User: A tryptophan sits in a helix at the binding site of this target, a PIN domain nuclease from an Acidobacteriota bacterium.

The target, possibly one domain of the protein: MKYLLDTSVFLWGVAAEERLNVMAQEVLTAASSELYLSVAGTWEIAIKFALGSLPLPKAPSEYIPYAQRLWSIQTLNITQEHALRAGELPAHHRDPFDRMIIAQALSERMTLLTADRVLQKYKVNLIYCGK

The starting nanobody: QVQLVESGGGLVQPGGSLRLSCAASGIDISYHIVGWYRQAPGKQRELVARSLRKDRTVYADSVKGRFTISRDNDKSTVYLQMNSLKPEDTAVYYCNIVQVDREYLAFRDSWGQGTQVTVSS

Folding the sequences together gives this model.
């Protein structure tokens, strides 16, 4: 099964998985799981680190590839189709990074892992990962 | 202090089997990611197998179906069962454990000194 991690699920999943519920932990450790991190999530982490609102022990250029290799998390690039679809989403959520990730999950037919209940308002396959 | 000691290497003929062991001290391996890497002369160290805890394992394509990673948490020991060995498997094999510091989202690698595996035709 193909799963797209939102930014917070990625960060918690690689380094603080106890903050995720049992279903999310089972997905992250299941042999059949194909895990993806969007470049939108990478971009959000890089911005927050540069602003000082997300402290990491290393720069994102070292941290993110290492964490992806450790957990075998693949990268999902952004296409023009993804970007156009993100603009067409209903206005349930304003965050452009989350809108891109939702559009990608729809376009690539992936199940979205998120800790944000607001995203359940979208017509996307979704697993809620919060406690 | 985390210490990793590999054993079980040696000389084996093609088609043979070996079981590598990695004894870990100073750590409860049940909570951590464990793995085996190898390095042949003149080559970069490469992943052989990784256990992401429960069911999720990762193998290099060159060893899939022949090698199996496992662990015994009670003995603090990580294993690599190597079957159908080929000359291309000749390398120093290193045990690796990754600890997570969840307060700072940090990772810390611990490595053993390595054990030589030689597959001689």

How do we judge changes to the nanobody?

Expert: Each mutant is compared with the reference, the best design so far. All structures and outcomes here are model predictions, untested by experiment. Numbering is sequential along each chain, without an antibody scheme.

User: Nanobody Arg53, in CDR2, packs against target Glu17 and forms a salt bridge with it. If we make p.Arg53Asn, do we lose affinity?

Expert: Yes, predicted affinity falls sharply. No reliable binding pose emerges, perhaps because asparagine is too short to engage Glu17.

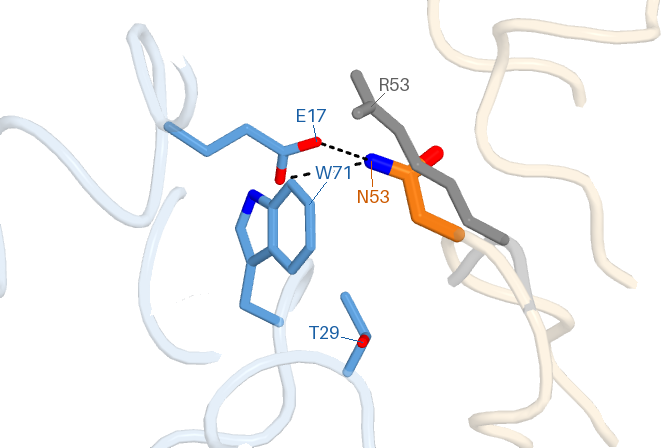
The p.Arg53Asn change (old side chain gray, new orange) with target Glu17, Thr29 and Trp71 (blue). Throughout, dashed lines are the polar contacts of just the one model drawn; a bond that most other predictions lack is treated as absent in the text.

User: CDR2's Arg56 hydrogen-bonds to the target backbone at Leu28, Thr29, Trp71 and Ser72, and rests against Thr29, Ala30 and Leu35. Evaluate p.Arg56Gly: better, worse or equivalent?

Expert: A far worse binder, by prediction. The complex cannot be modelled confidently, probably because glycine has no side chain to bridge these two target segments.

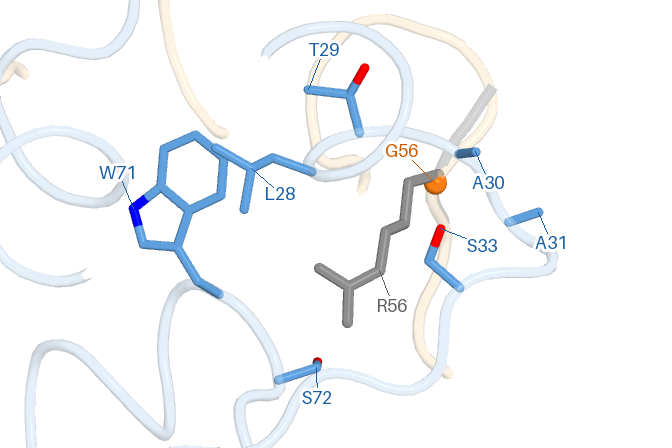
The p.Arg56Gly change with target Leu28, Thr29, Trp71 and Ser72.

User: Asp28 in CDR1 has no consistent target contact. Does p.Asp28Thr outperform the reference?

Expert: No, they are predicted to perform alike, so the reference stays. Threonine also finds no steady partner, though nanobody Phe107 loses its packing on target Ala15.

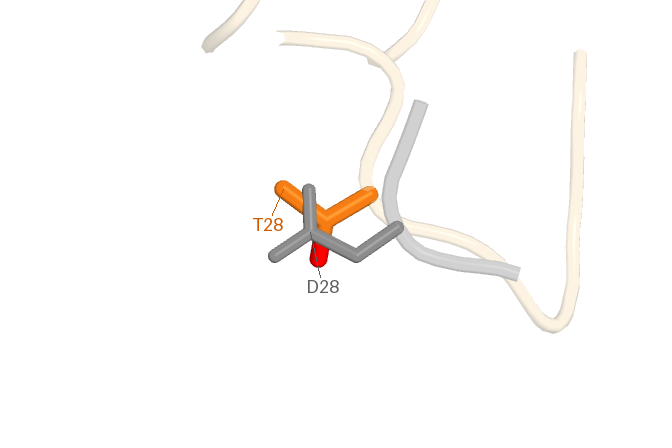
The p.Asp28Thr change, with no target residue close enough to draw.

User: Val98 in CDR3 lies against target Leu70. If p.Val98Phe were made, would binding suffer?

Expert: Yes, predicted binding suffers badly. No dependable pose remains, which suggests too little room for a ring beside Leu70.

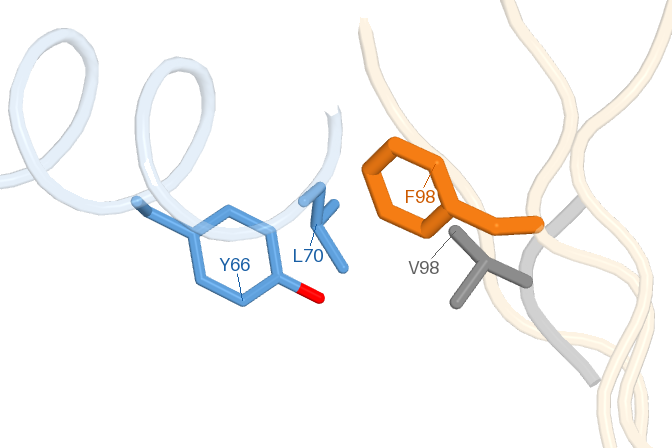
The p.Val98Phe change with target Tyr66 and Leu70.

User: CDR3's Leu105 packs against target Ala15, and its backbone hydrogen-bonds to Tyr63. Should p.Leu105Asn be avoided?

Expert: Yes, predicted binding drops steeply, and the docking becomes uncertain. A polar amide probably suits this hydrophobic patch poorly.

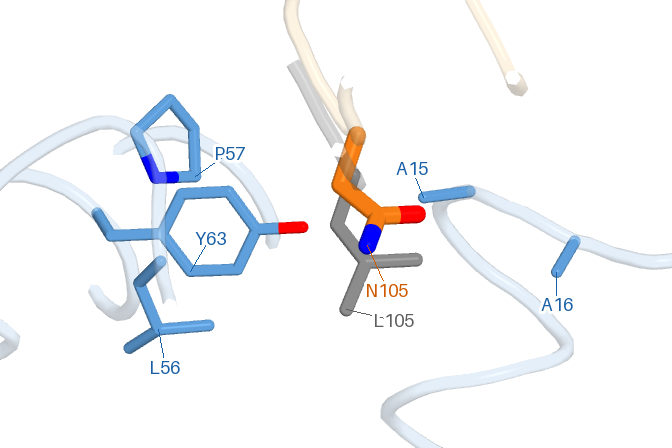
The p.Leu105Asn change with target Ala15, Pro57 and Tyr63.

User: Tyr104 in CDR3 only grazes target Pro57. Is p.Tyr104Thr beneficial for engaging the target?

Expert: Yes, it is predicted to help, and the mutant becomes the reference. Threonine also just grazes Pro57, but nanobody Leu105 gains packing on target Tyr63, while Phe107 loses it on Ala15. Removing the ring may let the loop settle differently.

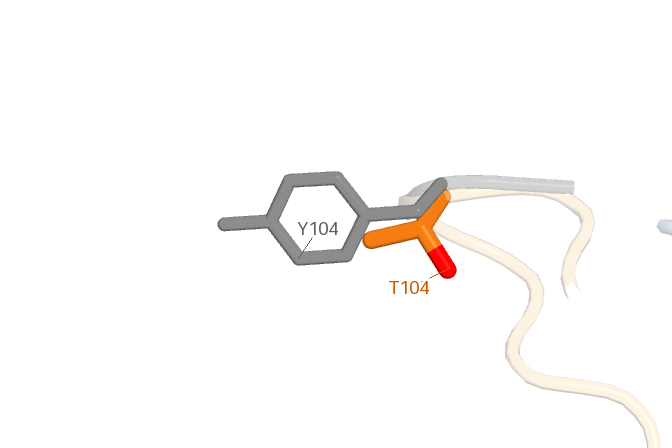
The p.Tyr104Thr change, with no target residue near enough to show.

User: CDR2's Arg50 hydrogen-bonds to the backbone of target Arg69 and leans on Leu70. If we make p.Arg50Ser, do we lose affinity?

Expert: Yes, predicted affinity falls. Serine, presumably too short, keeps neither contact. Nanobody Lys54 and Val58 gain packing on target Thr29 and Ser72, respectively, without making up the loss.

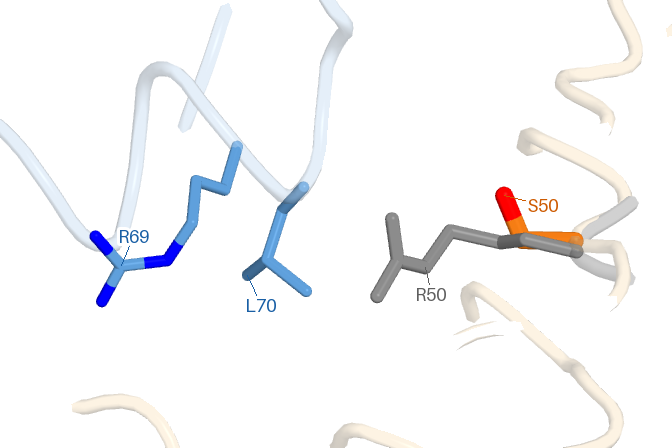
The p.Arg50Ser change with target Arg69 and Leu70.

User: Arg102 in CDR3 touches target Ala16 and Glu18, forming a salt bridge with the latter. How does p.Arg102Ser rate?

Expert: It is a better predicted binder and the new reference. Serine keeps the Ala16 contact, hydrogen-bonds to Glu18 and adds a backbone hydrogen bond to target Arg19. A small polar residue may fit more closely, without bringing positive charge near Arg19.

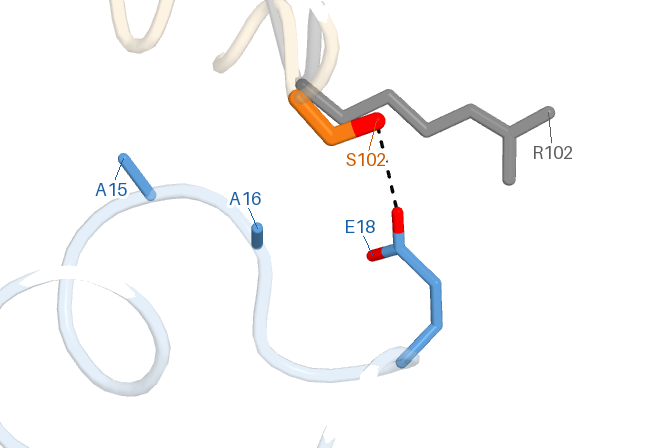
The p.Arg102Ser change with target Ala15, Ala16 and Glu18.

User: CDR3's Asp101 brushes target Ala15. Does p.Asp101Asn beat the reference?

Expert: No, predicted binding is similar, so aspartate stays. Asparagine makes the same faint contact, suggesting this charge matters little.

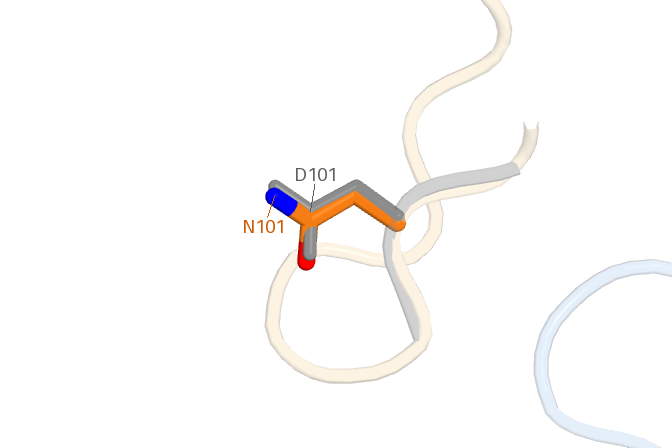
The p.Asp101Asn change, with no target residue within drawing range.

User: Ile33 in CDR1 sits against target Leu70 and Trp71. Would binding suffer with p.Ile33Arg?

Expert: Yes, it is predicted to suffer. Arginine keeps both contacts and adds a hydrogen bond to the backbone of target Val14, but burying a charge among hydrophobic residues probably costs more than that bond returns.

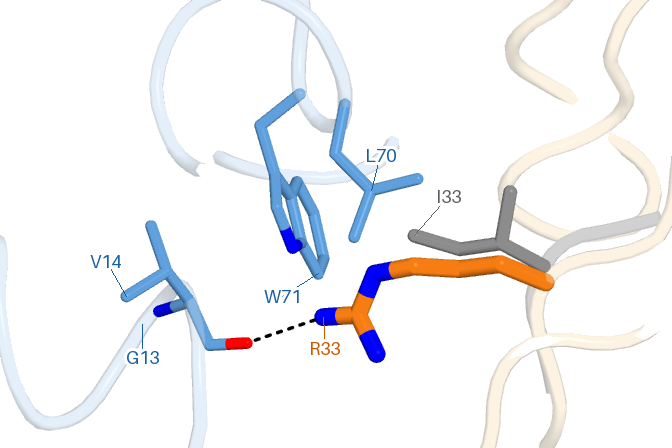
The p.Ile33Arg change with target Val14, Leu70 and Trp71.

User: In the current reference, Arg53 has its salt bridge to target Glu17 and a hydrogen bond to Gln25. Should we avoid p.Arg53Tyr?

Expert: Yes, predicted binding drops. Tyrosine only packs against Glu17, and nanobody Arg56 loses its backbone hydrogen bond with target Thr29. Packing alone seems a poor substitute for a polar bond to the glutamate.

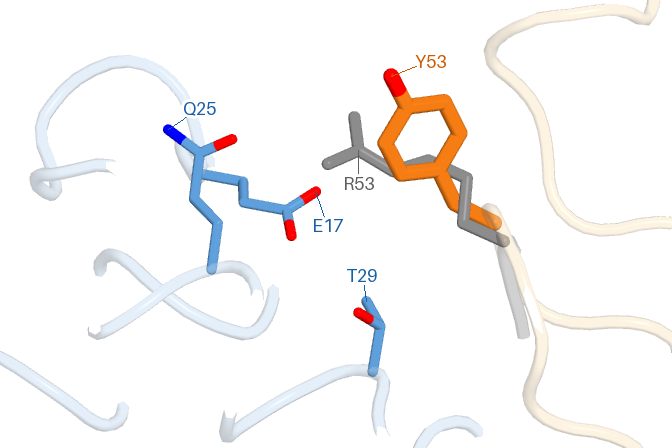
The p.Arg53Tyr change with target Glu17, Gln25 and Thr29.

User: Back at Ile33, which packs against target Leu70 and Trp71, is p.Ile33Val beneficial?

Expert: No, it is inconsequential in the predictions and is not kept. Valine retains both contacts, so a slightly smaller hydrophobic side chain apparently suffices.

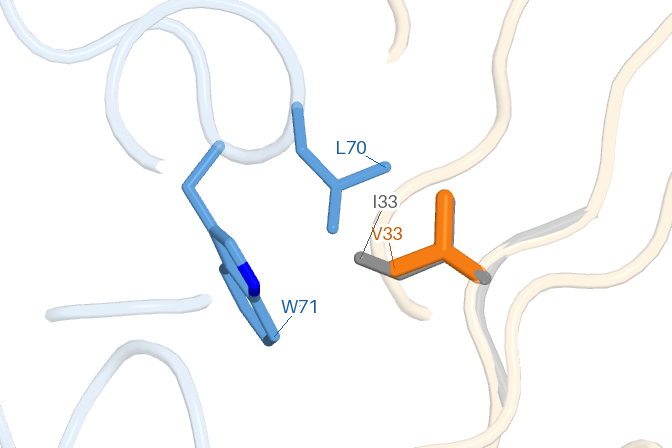
The p.Ile33Val change with target Leu70 and Trp71.

User: Arg56 still ties together the target backbone around Leu28 and Trp71. Does p.Arg56Tyr cost affinity?

Expert: Yes, predicted affinity plunges. Tyrosine rests against target Ala31 and Ser72, and the hydrogen bonds are gone. Its ring probably cannot replace a guanidinium group, which can donate to several backbone carbonyls at once.

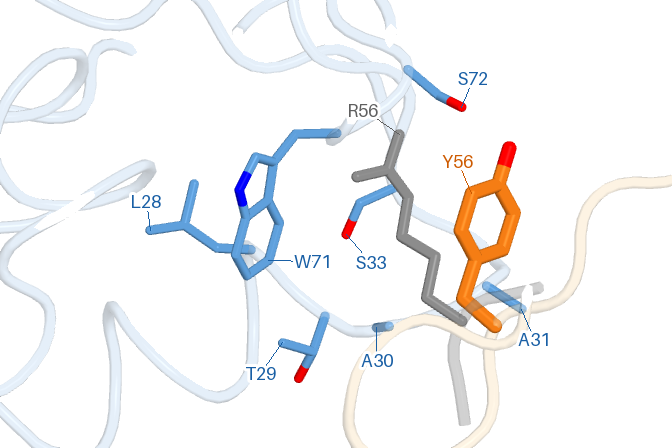
The p.Arg56Tyr change with target Leu28, Ala31, Trp71 and Ser72.

User: Lys54 in CDR2 skims target Thr29. Is p.Lys54Gly better, worse or equivalent?

Expert: Better, by prediction, and it becomes the reference. Glycine also just skims Thr29, so contacts do not explain the gain. Its backbone freedom may ease the CDR2 turn.

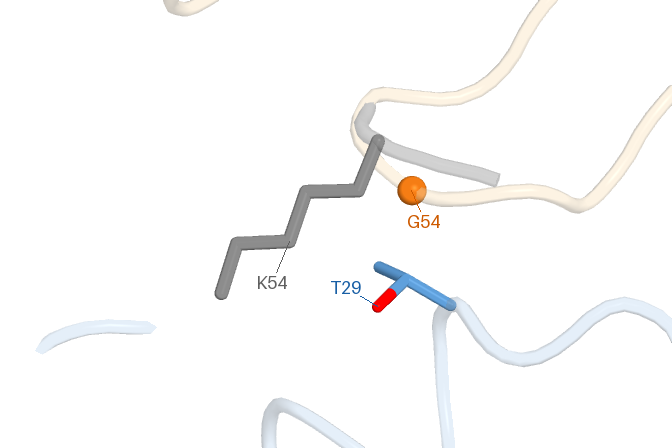
The p.Lys54Gly change with target Thr29.

User: CDR2's Leu52 now lightly touches target Leu28, Leu70 and Trp71. Does p.Leu52Pro outperform the reference?

Expert: No, it is predicted to underperform. Yet proline packs against Trp71, nanobody Arg53 gains a hydrogen bond to target Gln25, and Arg56 gains one to the backbone of target Ser33. These contacts leave the loss unexplained, though proline may strain the loop.

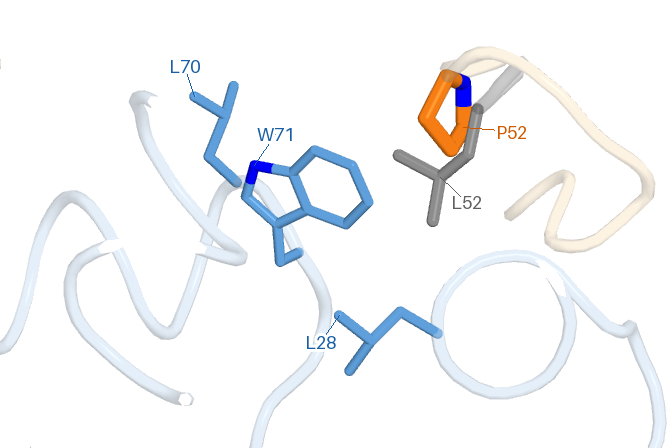
The p.Leu52Pro change with target Leu28, Leu70 and Trp71.

User: Phe107 in CDR3 nestles among target Val14, Ala15, Tyr63, Tyr66, Ala67 and Leu70. Would p.Phe107Met hurt binding?

Expert: Yes, predicted binding suffers severely. Methionine retains only Tyr63, Tyr66 and Ala67. It is hydrophobic too, but this pocket between helices seems to need the breadth of a ring.

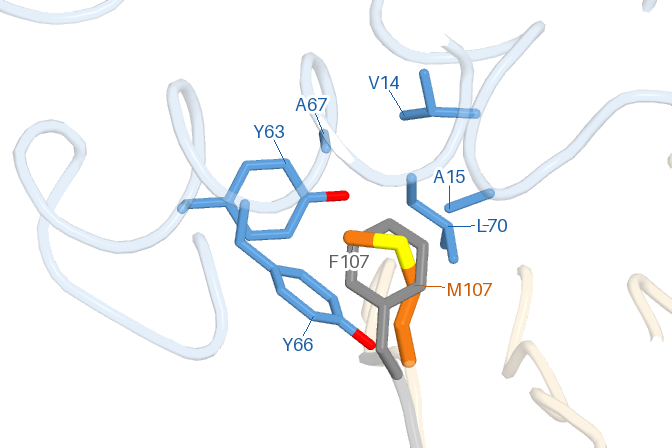
The p.Phe107Met change with target Val14, Ala15, Tyr63, Tyr66, Ala67 and Leu70.

User: Arg50 still bonds to the backbone of target Arg69 and contacts Leu70. Should p.Arg50Lys be avoided?

Expert: Yes, predicted binding drops. Lysine keeps the charge and the hydrogen bond but loses the Leu70 packing, so arginine's longer, flat-ended shape likely matters.

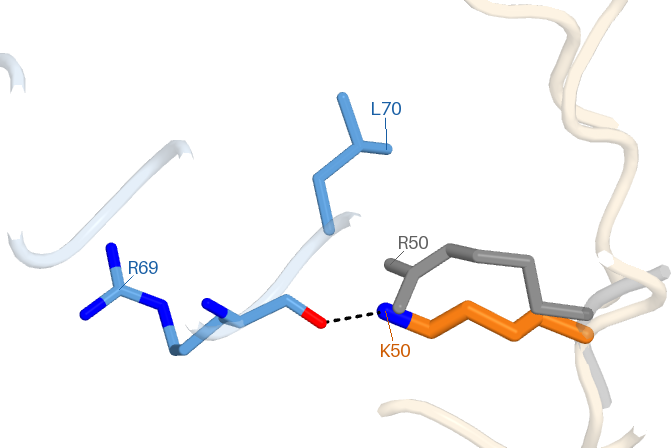
The p.Arg50Lys change with target Arg69 and Leu70.

User: Arg53 retains its salt bridge with target Glu17. Can p.Arg53His be regarded as beneficial?

Expert: No, it is predicted to be neutral, so arginine stays. Histidine hydrogen-bonds to Glu17 and packs against it and Thr29, while nanobody Asp55 gains a hydrogen bond to the backbone of target Ala31. Together these may stand in for the salt bridge.

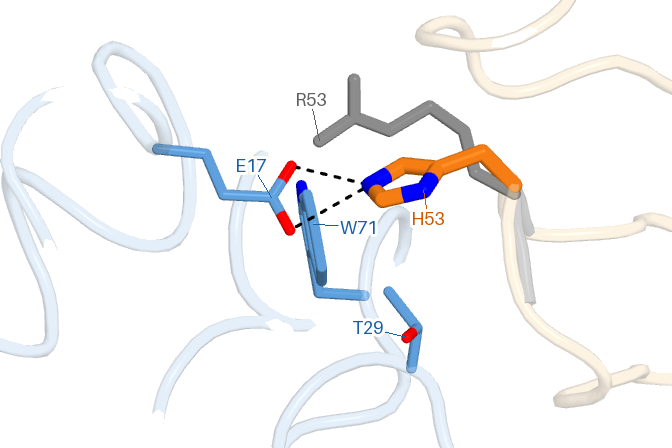
The p.Arg53His change with target Glu17, Thr29 and Trp71.

User: Which design is best overall?

Expert: The one carrying p.Tyr104Thr, p.Arg102Ser and p.Lys54Gly. It is predicted to bind far better than the start, with a confidently modelled interface.

Its sequence: QVQLVESGGGLVQPGGSLRLSCAASGIDISYHIVGWYRQAPGKQRELVARSLRGDRTVYADSVKGRFTISRDNDKSTVYLQMNSLKPEDTAVYYCNIVQVDSETLAFRDSWGQGTQVTVSS

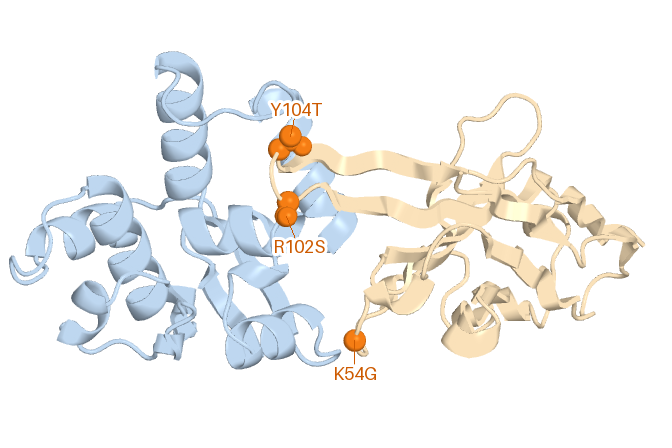
The final complex, target pale blue and nanobody pale orange, with side chains that differ from the start as orange spheres.

User: What does this target want from a binder?

Expert: The predictions favor hydrophobic cover for the target's helices. Nanobody Phe107 fills the pocket between Val14 and Tyr66, Leu105 covers Ala15 and Tyr63, a compact Val98 meets Leu70, and isoleucine or valine at 33 lies against Leu70 and Trp71.

Around that core, they favor Arg56 and Arg50 bonding to the target backbone, and arginine or histidine at 53 bonding to Glu17. Smaller residues do better at three loop positions: serine at 102, threonine at 104 and glycine at 54.

They argue against replacing Arg50, Arg56 or Phe107, and against a ring at 98, a charge at 33, a polar side chain at 105, proline at 52, and asparagine or tyrosine at 53.